User: An arginine on a helix of nucleoside triphosphate pyrophosphatase meets all three binding loops of a nanobody, at a site that extends onto a neighboring strand.

The target is: MTQIILASASASRSALLTGAAITHSKIPAHLDEDALKDEYLLRGHSPKSVAVRLAEAKALHVSATNPGLVLGGDQVLQLEKDLISKSHDMDEARVLLKRMSGQTHYLHAGMALAENGHLVWSHVETAEMTVRHLSDEFIDTYLAESGDKILSSVGCYQLENTGVHLFDAIRGDYFTVLGLPLLPLLAQLRNMKVITA

The starting nanobody is: EVQLVESGGGLVQPGRSLTLSCAASGFVSASQIMGWYRQAPGKQRELVAAIEDEIIKYADSVKGRFTISRDNAKNSIYLQMNSLRPEDTALYYCALSQTGLLWDDPSSADYWGQGTQVTVSS

This is the structural model for those sequences.
Amino acid sequence: MTQIILASASASRSALLTGAAITHSKIPAHLDEDALKDEYLLRGHSPKSVAVRLAEAKALHVSATNPGLVLGGDQVLQLEKDLISKSHDMDEARVLLKRMSGQTHYLHAGMALAENGHLVWSHVETAEMTVRHLSDEFIDTYLAESGDKILSSVGCYQLENTGVHLFDAIRGDYFTVLGLPLLPLLAQLRNMKVITA
Amino acid sequence: EVQLVESGGGLVQPGRSLTLSCAASGFVSASQIMGWYRQAPGKQRELVAAIEDEIIKYADSVKGRFTISRDNAKNSIYLQMNSLRPEDTALYYCALSQTGLLWDDPSSADYWGQGTQVTVSS
């Protein structure tokens, strides 16, 4: 059985794999992701391309010194032309929610597989997220009830939890919103005979 | 691993055109840099043109005369070279960088083709 290594510290991505009964170990990529993101943006990469490039960089980094099939992942939030970073505190989260209120933003989830220091596959999926108009009272209540855990998610929401209250419409795959597009990943793992077709 | 195979080089008169092709075997991501580099006798290998996703870079000496393009379905890049000059004479190499961090530094390339000779002479 091929060993799958998740090159991410993300509890969300690990939980998605575990829920699909995909055995894996975790080895976080020790990369300066903010520096890489800034460099890709300076070169003119779109937010969607940044998601793929970060996923590839993580997979390649871990694969250089670890045998096995390495899965890298990254998710970015695009609002208008801007790439939005994770909020550092609840004040930043409030500002972001006010900005997203009544707007549509995009979640781009990038994935890559690497083996023996070489990229073997990459993919990106996008979900279109339409936020309803949020009152200041709702935002205050939402932040108080959701707690600090939402800061670990770009956009300050977890759709599988209270984040569902933010939206009028979602166009895209549920797993893409959660940060790891399982359907194309599982299809690729079957093609590679890593899992049973 | 990726293998790169160039074709299309040859001997042409000044002012004429050539199209170079580079086919890759193995997986190539659209976000990785592929490009054309050239080396004239006694000179260092230099960038001609590179493509990363939708972003294209040309050497100043070829802007307006050369056009790089990519066909992801065929896993290939092309270099249309118009208005060729004797100073374009060189061995032309296809290259790929997995990281895509450096455009002008040939040492960042992870894979190279064998090269195809272009000679522009009367």

How should I read comparisons between its mutants?

Reply: All structures and outcomes here are computed predictions, with no experiment behind them. Every replacement is in the nanobody, and each mutant is built on and compared with the current lead, initially your starting sequence. Numbering runs sequentially along each chain, not by an antibody scheme, so that arginine is target Arg53.

User: What happens with aspartate 53 to threonine in CDR2 and glutamine 98 to leucine in CDR3?

Reply: The mutant ranks worse. In the starting design, Asp53 hydrogen-bonds to target Ser49, while Gln98 rests against target Leu60 and bonds to the Leu119 backbone. Leucine lacks glutamine's polar amide, but the mutant cannot be placed reliably, so the cause stays open.

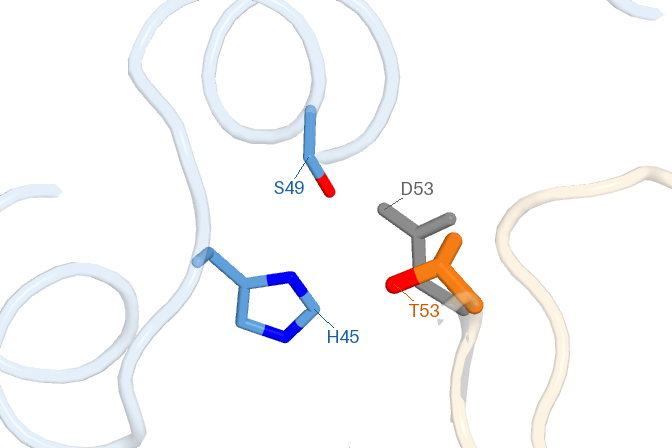
Aspartate 53 to threonine is overlaid on the earlier pose near target His45 and Ser49, with the old side chain gray, the new orange and target residues blue. In every panel, a dashed line is a polar contact in that particular model; the text follows the consensus of the predictions, so the two can differ.

User: And phenylalanine 27 to glycine, isoleucine 55 to threonine and tyrosine 111 to phenylalanine?

Reply: This also ranks worse, with an uncertain pose. Phe27 in CDR1 normally covers the target strand from Leu119 to Ser122, Ile55 in CDR2 meets target Gly44 and His45, and Tyr111 in CDR3 hydrogen-bonds to target His118. Losing either nonpolar surface or the tyrosine hydroxyl could matter.

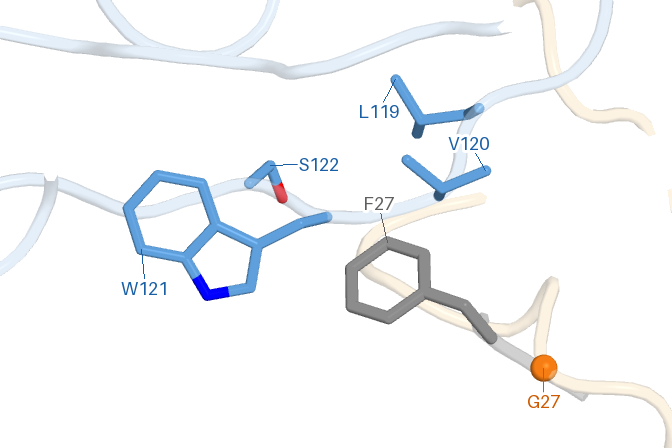
Phenylalanine 27 to glycine is overlaid on the earlier pose beside target Leu119 through Ser122.

User: What about serine 31 to tyrosine in CDR1?

Reply: It ranks better and becomes the current lead. Tyr31 keeps serine's packing and backbone hydrogen bond with target Arg53, gives up a bond to Glu56, and spreads onto Ser49 and Val52. Elsewhere, binder Gln32, Gln98 and Tyr111 gain contacts, while Asp53 loses its bond. Covering more helix with a ring probably outweighs the lost bonds.

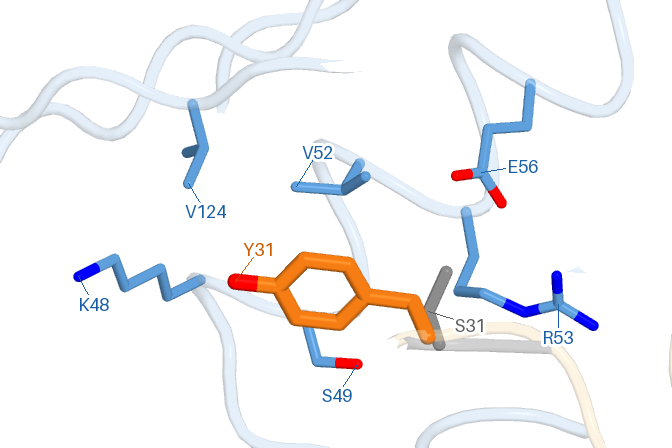
Serine 31 to tyrosine is shown with target Ser49, Val52, Arg53 and Glu56.

User: How do glutamine 98 to isoleucine and glycine 100 to tryptophan fare in CDR3?

Reply: Together they rank far worse. The lead's Gln98 bonds to the backbone of target Gly117 and Leu119, and Gly100 grazes target Arg43 and Arg53. Lost polar bonds or crowding are plausible causes, though no dependable structure emerges.

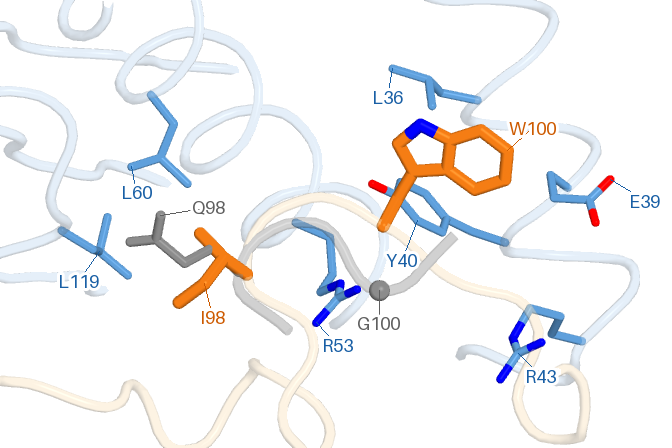
Glutamine 98 to isoleucine and glycine 100 to tryptophan appear with target Arg43, Arg53, Leu60 and Leu119.

User: What of serine 29 to methionine in CDR1 with leucine 101 to tyrosine in CDR3?

Reply: That pair ranks far worse. Ser29 hydrogen-bonds to target Glu56 and Ser122, a role methionine is poorly suited to. Leu101 touches target Leu36 and bonds through its backbone to Arg43. Where the new side chains settle is unclear.

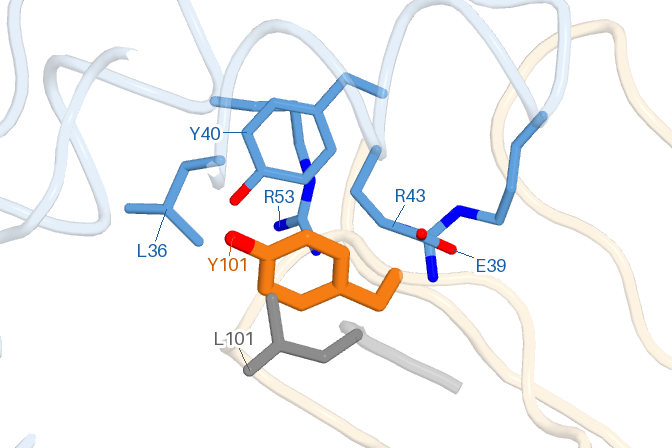
Leucine 101 to tyrosine is overlaid on the earlier pose near target Leu36, Glu39, Tyr40 and Arg43.

User: Suppose we combine tyrosine 31 to serine, threonine 99 to valine and leucine 101 to phenylalanine?

Reply: The result ranks worse. In CDR3, Val99 keeps threonine's backbone bond to target Arg53 and adds Ala57 and Leu60, while Phe101 trades target Leu36 for packing against Glu39, Tyr40 and Arg43. Ser31 gives up the ring's contacts with target Ser49 and Val52, which may outweigh those additions.

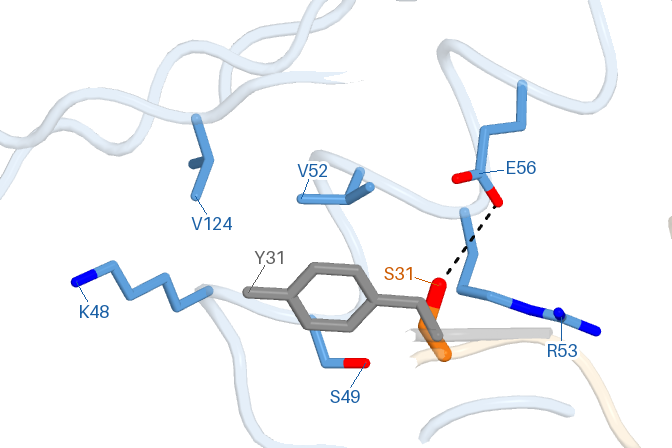
Tyrosine 31 to serine is shown with target Ser49, Val52, Arg53 and Glu56.

User: And phenylalanine 27 to isoleucine, threonine 99 to valine and tyrosine 111 to arginine?

Reply: This mutant ranks far worse and has no trustworthy placement. It removes the rings lying along the target strand from His118 to Ser122. Thr99 bonds through its backbone, which valine can also do, so the rings are the likelier explanation.

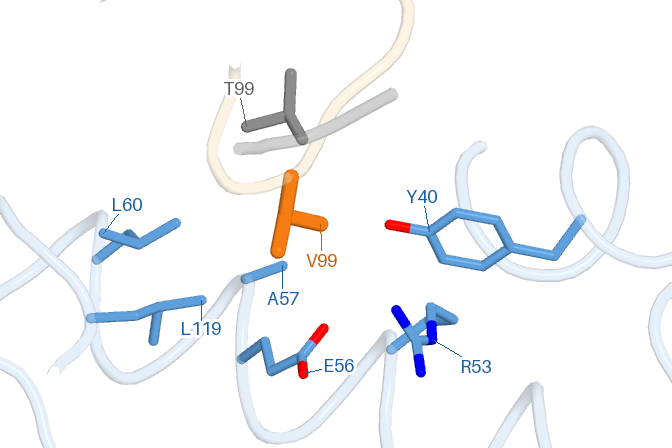
Threonine 99 to valine appears with target Arg53, Ala57 and Leu60.

User: What does phenylalanine 27 to methionine do alone?

Reply: It ranks far worse. The new contacts are unresolved, but a flexible, greasy chain apparently cannot substitute for a flat ring against target Leu119, Val120, Trp121 and Ser122.

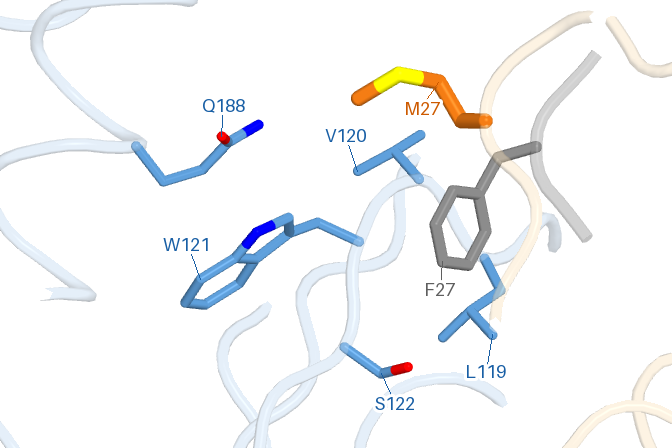
Phenylalanine 27 to methionine is shown beside target Leu119 through Ser122 and Gln188.

User: How about aspartate 53 to leucine with leucine 101 to aspartate?

Reply: The pair ranks better, and both replacements enter the current lead. Asp101 gives up leucine's contact with target Leu36 but forms a salt bridge with Arg43, despite the like charge of nearby Glu39. Binder position 53 only brushes the target before and after, and Gln32 and Trp103 lose their packing. The salt bridge may explain the gain, though neither replacement is isolated.

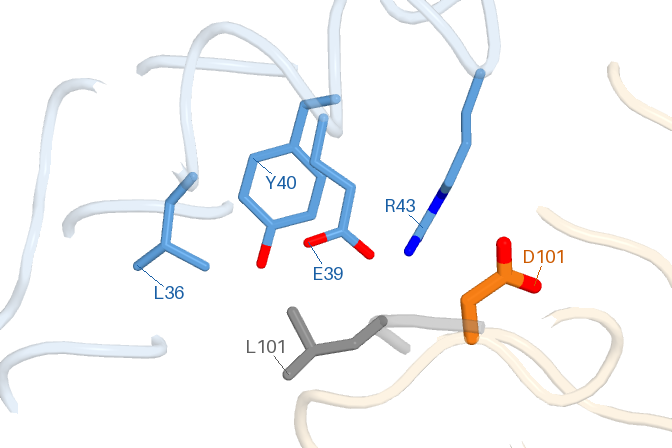
Leucine 101 to aspartate appears with target Leu36, Glu39, Tyr40 and Arg43.

User: What about phenylalanine 27 to tyrosine?

Reply: That ranks worse. The ring still lies against target Leu119 through Trp121, and hydrogen bonds replace the packing at Ser122. These contacts do not clearly explain the drop, although taking a hydroxyl out of water may cost more than its bonds repay.

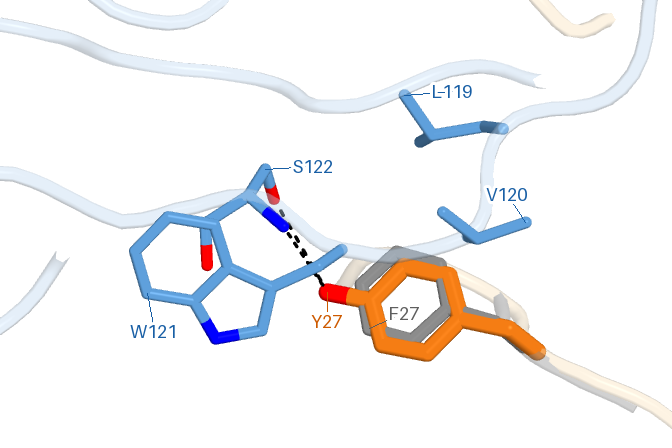
Phenylalanine 27 to tyrosine is shown beside target Leu119 through Ser122.

User: And glutamine 98 to methionine with threonine 99 to tyrosine?

Reply: They rank far worse, leaving the pose in doubt. Both original residues lean on target Leu60, and Gln98 also bonds to the backbone of target Gly117 and Leu119. Methionine lacks the amide and tyrosine may be too bulky, but their effects cannot be separated.

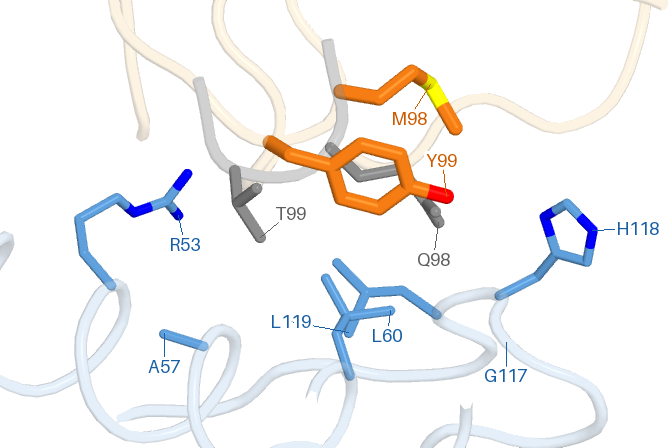
Glutamine 98 to methionine and threonine 99 to tyrosine appear with target Arg53, Leu60, Gly117 and Leu119.

User: Where does tyrosine 111 to glutamate land?

Reply: It ranks far worse than the current lead. Tyrosine both packs against and hydrogen-bonds to target His118, whereas glutamate finds no lasting partner. That suggests the ring's pairing with histidine is an important anchor.

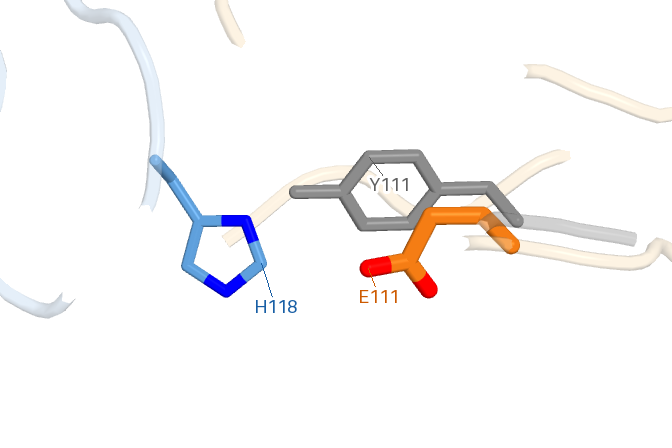
Tyrosine 111 to glutamate is shown with target His118.

User: What follows from aspartate 101 to asparagine?

Reply: The mutant ranks better and takes over as the current lead. Asn101 still rests against target Arg43, losing the salt bridge but also the like charge beside Glu39. A neutral residue seems to suit this mixed-charge patch better than an acid.

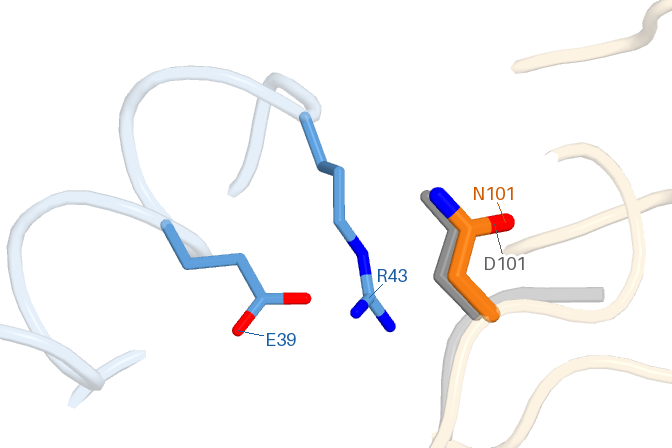
Aspartate 101 to asparagine appears with target Glu39 and Arg43.

User: And glutamine 32 to tyrosine in CDR1?

Reply: This one ranks far worse. Gln32 only skims target Arg53, Glu56 and Leu119. Tyrosine settles against Leu119, but binder Gln98 loses its bond to the target Gly117 backbone. The ring may disturb the adjacent loop, though these modest changes hardly explain so large a drop.

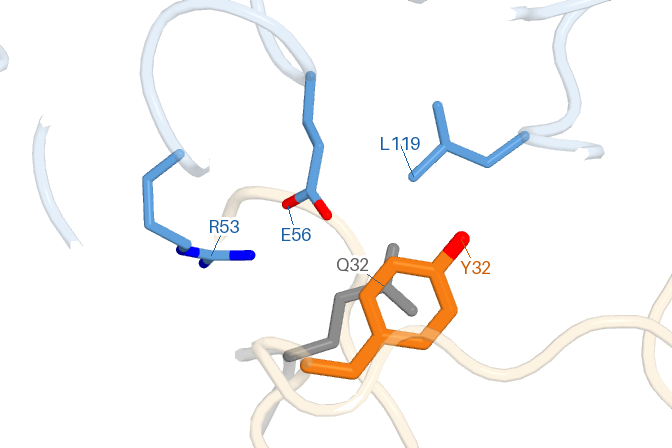
Glutamine 32 to tyrosine is shown with target Arg53, Glu56 and Leu119.

User: What about leucine 53 to phenylalanine, glycine 100 to arginine and tyrosine 111 to lysine?

Reply: The combination ranks far worse. Phe53 remains peripheral, like leucine, and neither Arg100 nor Lys111 holds a stable contact. The interactions with target His118 vanish, as does the bond from binder Gln98 to target Leu119. Losing Tyr111 probably contributes, and positive charge near the target's arginines may too.

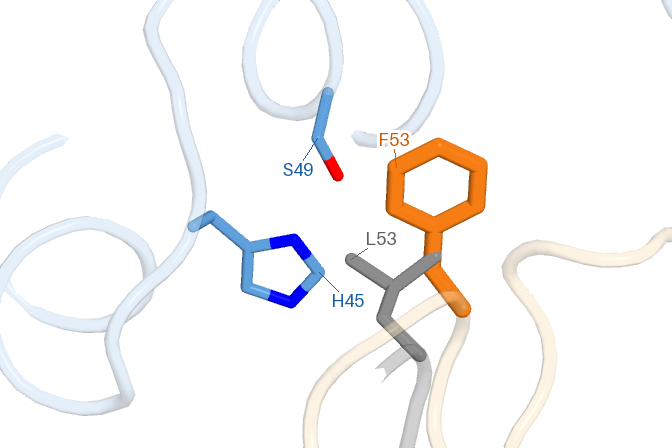
Leucine 53 to phenylalanine appears with target His45 and Ser49.

User: How do glutamate 52 to glycine in CDR2, leucine 53 to aspartate and asparagine 101 to serine fare?

Reply: They rank better, and all pass into the current lead. Gly52 gives up glutamate's salt bridge to target Arg43 and its contacts with His45. Asp53 regains its bond to target Ser49, and Ser101 touches target Arg43 more lightly than asparagine does.

In CDR3, the backbones of Thr99 and Gly100 gain bonds to target Tyr40 and Arg53 respectively. Thr99 shifts from target Leu60 to Ala57, and Gln98 releases target Gly117 and Leu119. Smaller side chains may let this loop settle against the helices, but no single replacement can be credited.

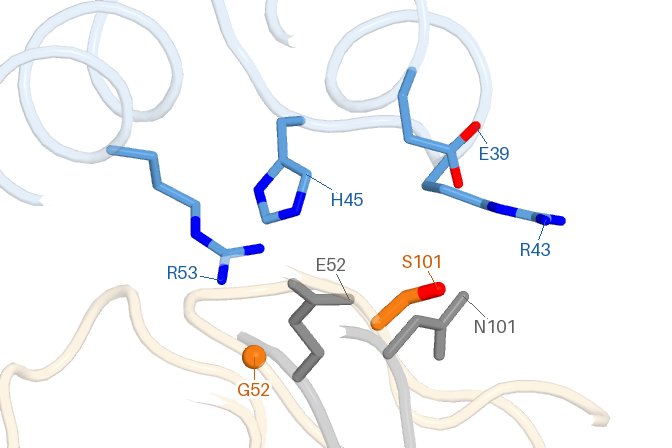
Glutamate 52 to glycine and asparagine 101 to serine are shown with target Glu39, Arg43, His45 and Arg53.

User: And isoleucine 33 to histidine in CDR1, serine 101 to tyrosine and tyrosine 111 to lysine?

Reply: That mutant ranks far worse. Where the old residues make only glancing contact, His33 bonds to target Arg53 and Tyr101 engages target Arg43 and His45. Binder Asp104 also gains a salt bridge to Arg43. However, binder Lys111 and Glu1 let go of target His118, and Thr99 loses target Tyr40 and Ala57. The additions apparently cannot make up for those losses.

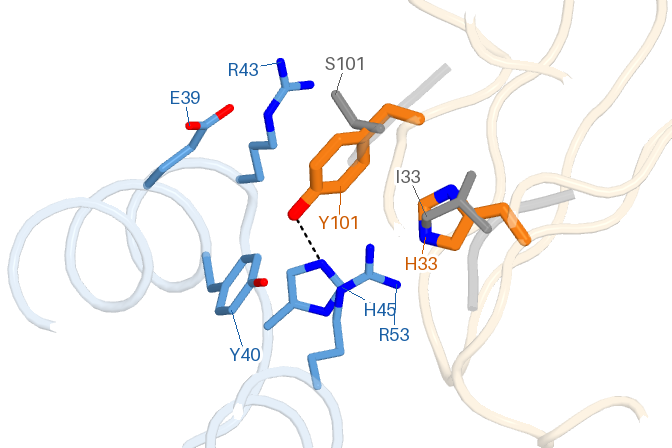
Serine 101 to tyrosine and isoleucine 33 to histidine appear with target Arg43, His45 and Arg53.

User: Which design ranks best overall?

Reply: The one carrying serine 31 to tyrosine, glutamate 52 to glycine and leucine 101 to serine, with Asp53 restored. It ranks far better than the start, and its interface is predicted with confidence.

Its sequence is: EVQLVESGGGLVQPGRSLTLSCAASGFVSAYQIMGWYRQAPGKQRELVAAIGDEIIKYADSVKGRFTISRDNAKNSIYLQMNSLRPEDTALYYCALSQTGSLWDDPSSADYWGQGTQVTVSS

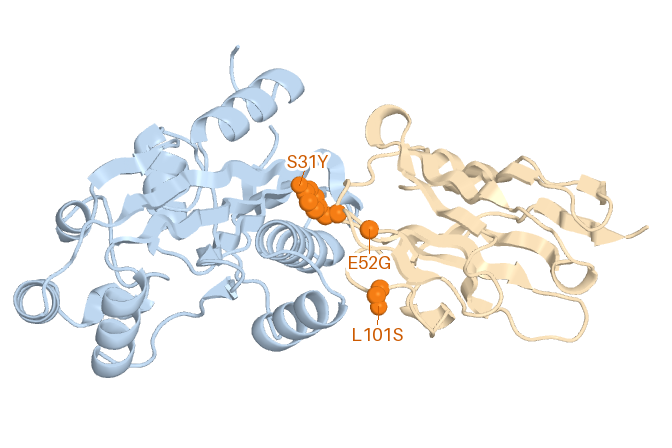
The whole final complex shows the target in pale blue and the binder in pale orange, with side chains that differ from the start as orange spheres.

User: So what does this target want from a binder?

Reply: The predictions favor aromatic anchors: Phe27 on the target strand from Leu119 to Ser122, Tyr31 on the target helix at Ser49, Val52 and Arg53, and Tyr111 against target His118. Around them, they favor small or polar residues, although that evidence comes mostly from combined replacements. Ser29 and Asp53 bond to target Glu56 and Ser49 respectively, Gln98 lies against target Leu60, and Thr99 and Gly100 offer their backbones to target Arg53. Position 101 seems best small, polar and neutral, and position 52 needs no salt bridge.

For predicted binding, avoid methionine or even tyrosine at 27, a charged residue at 111, a bulky ring at 32, and probably large residues at 99 and 100 or nonpolar ones at 98. Extra contacts tend not to pay when they come at the expense of an aromatic anchor.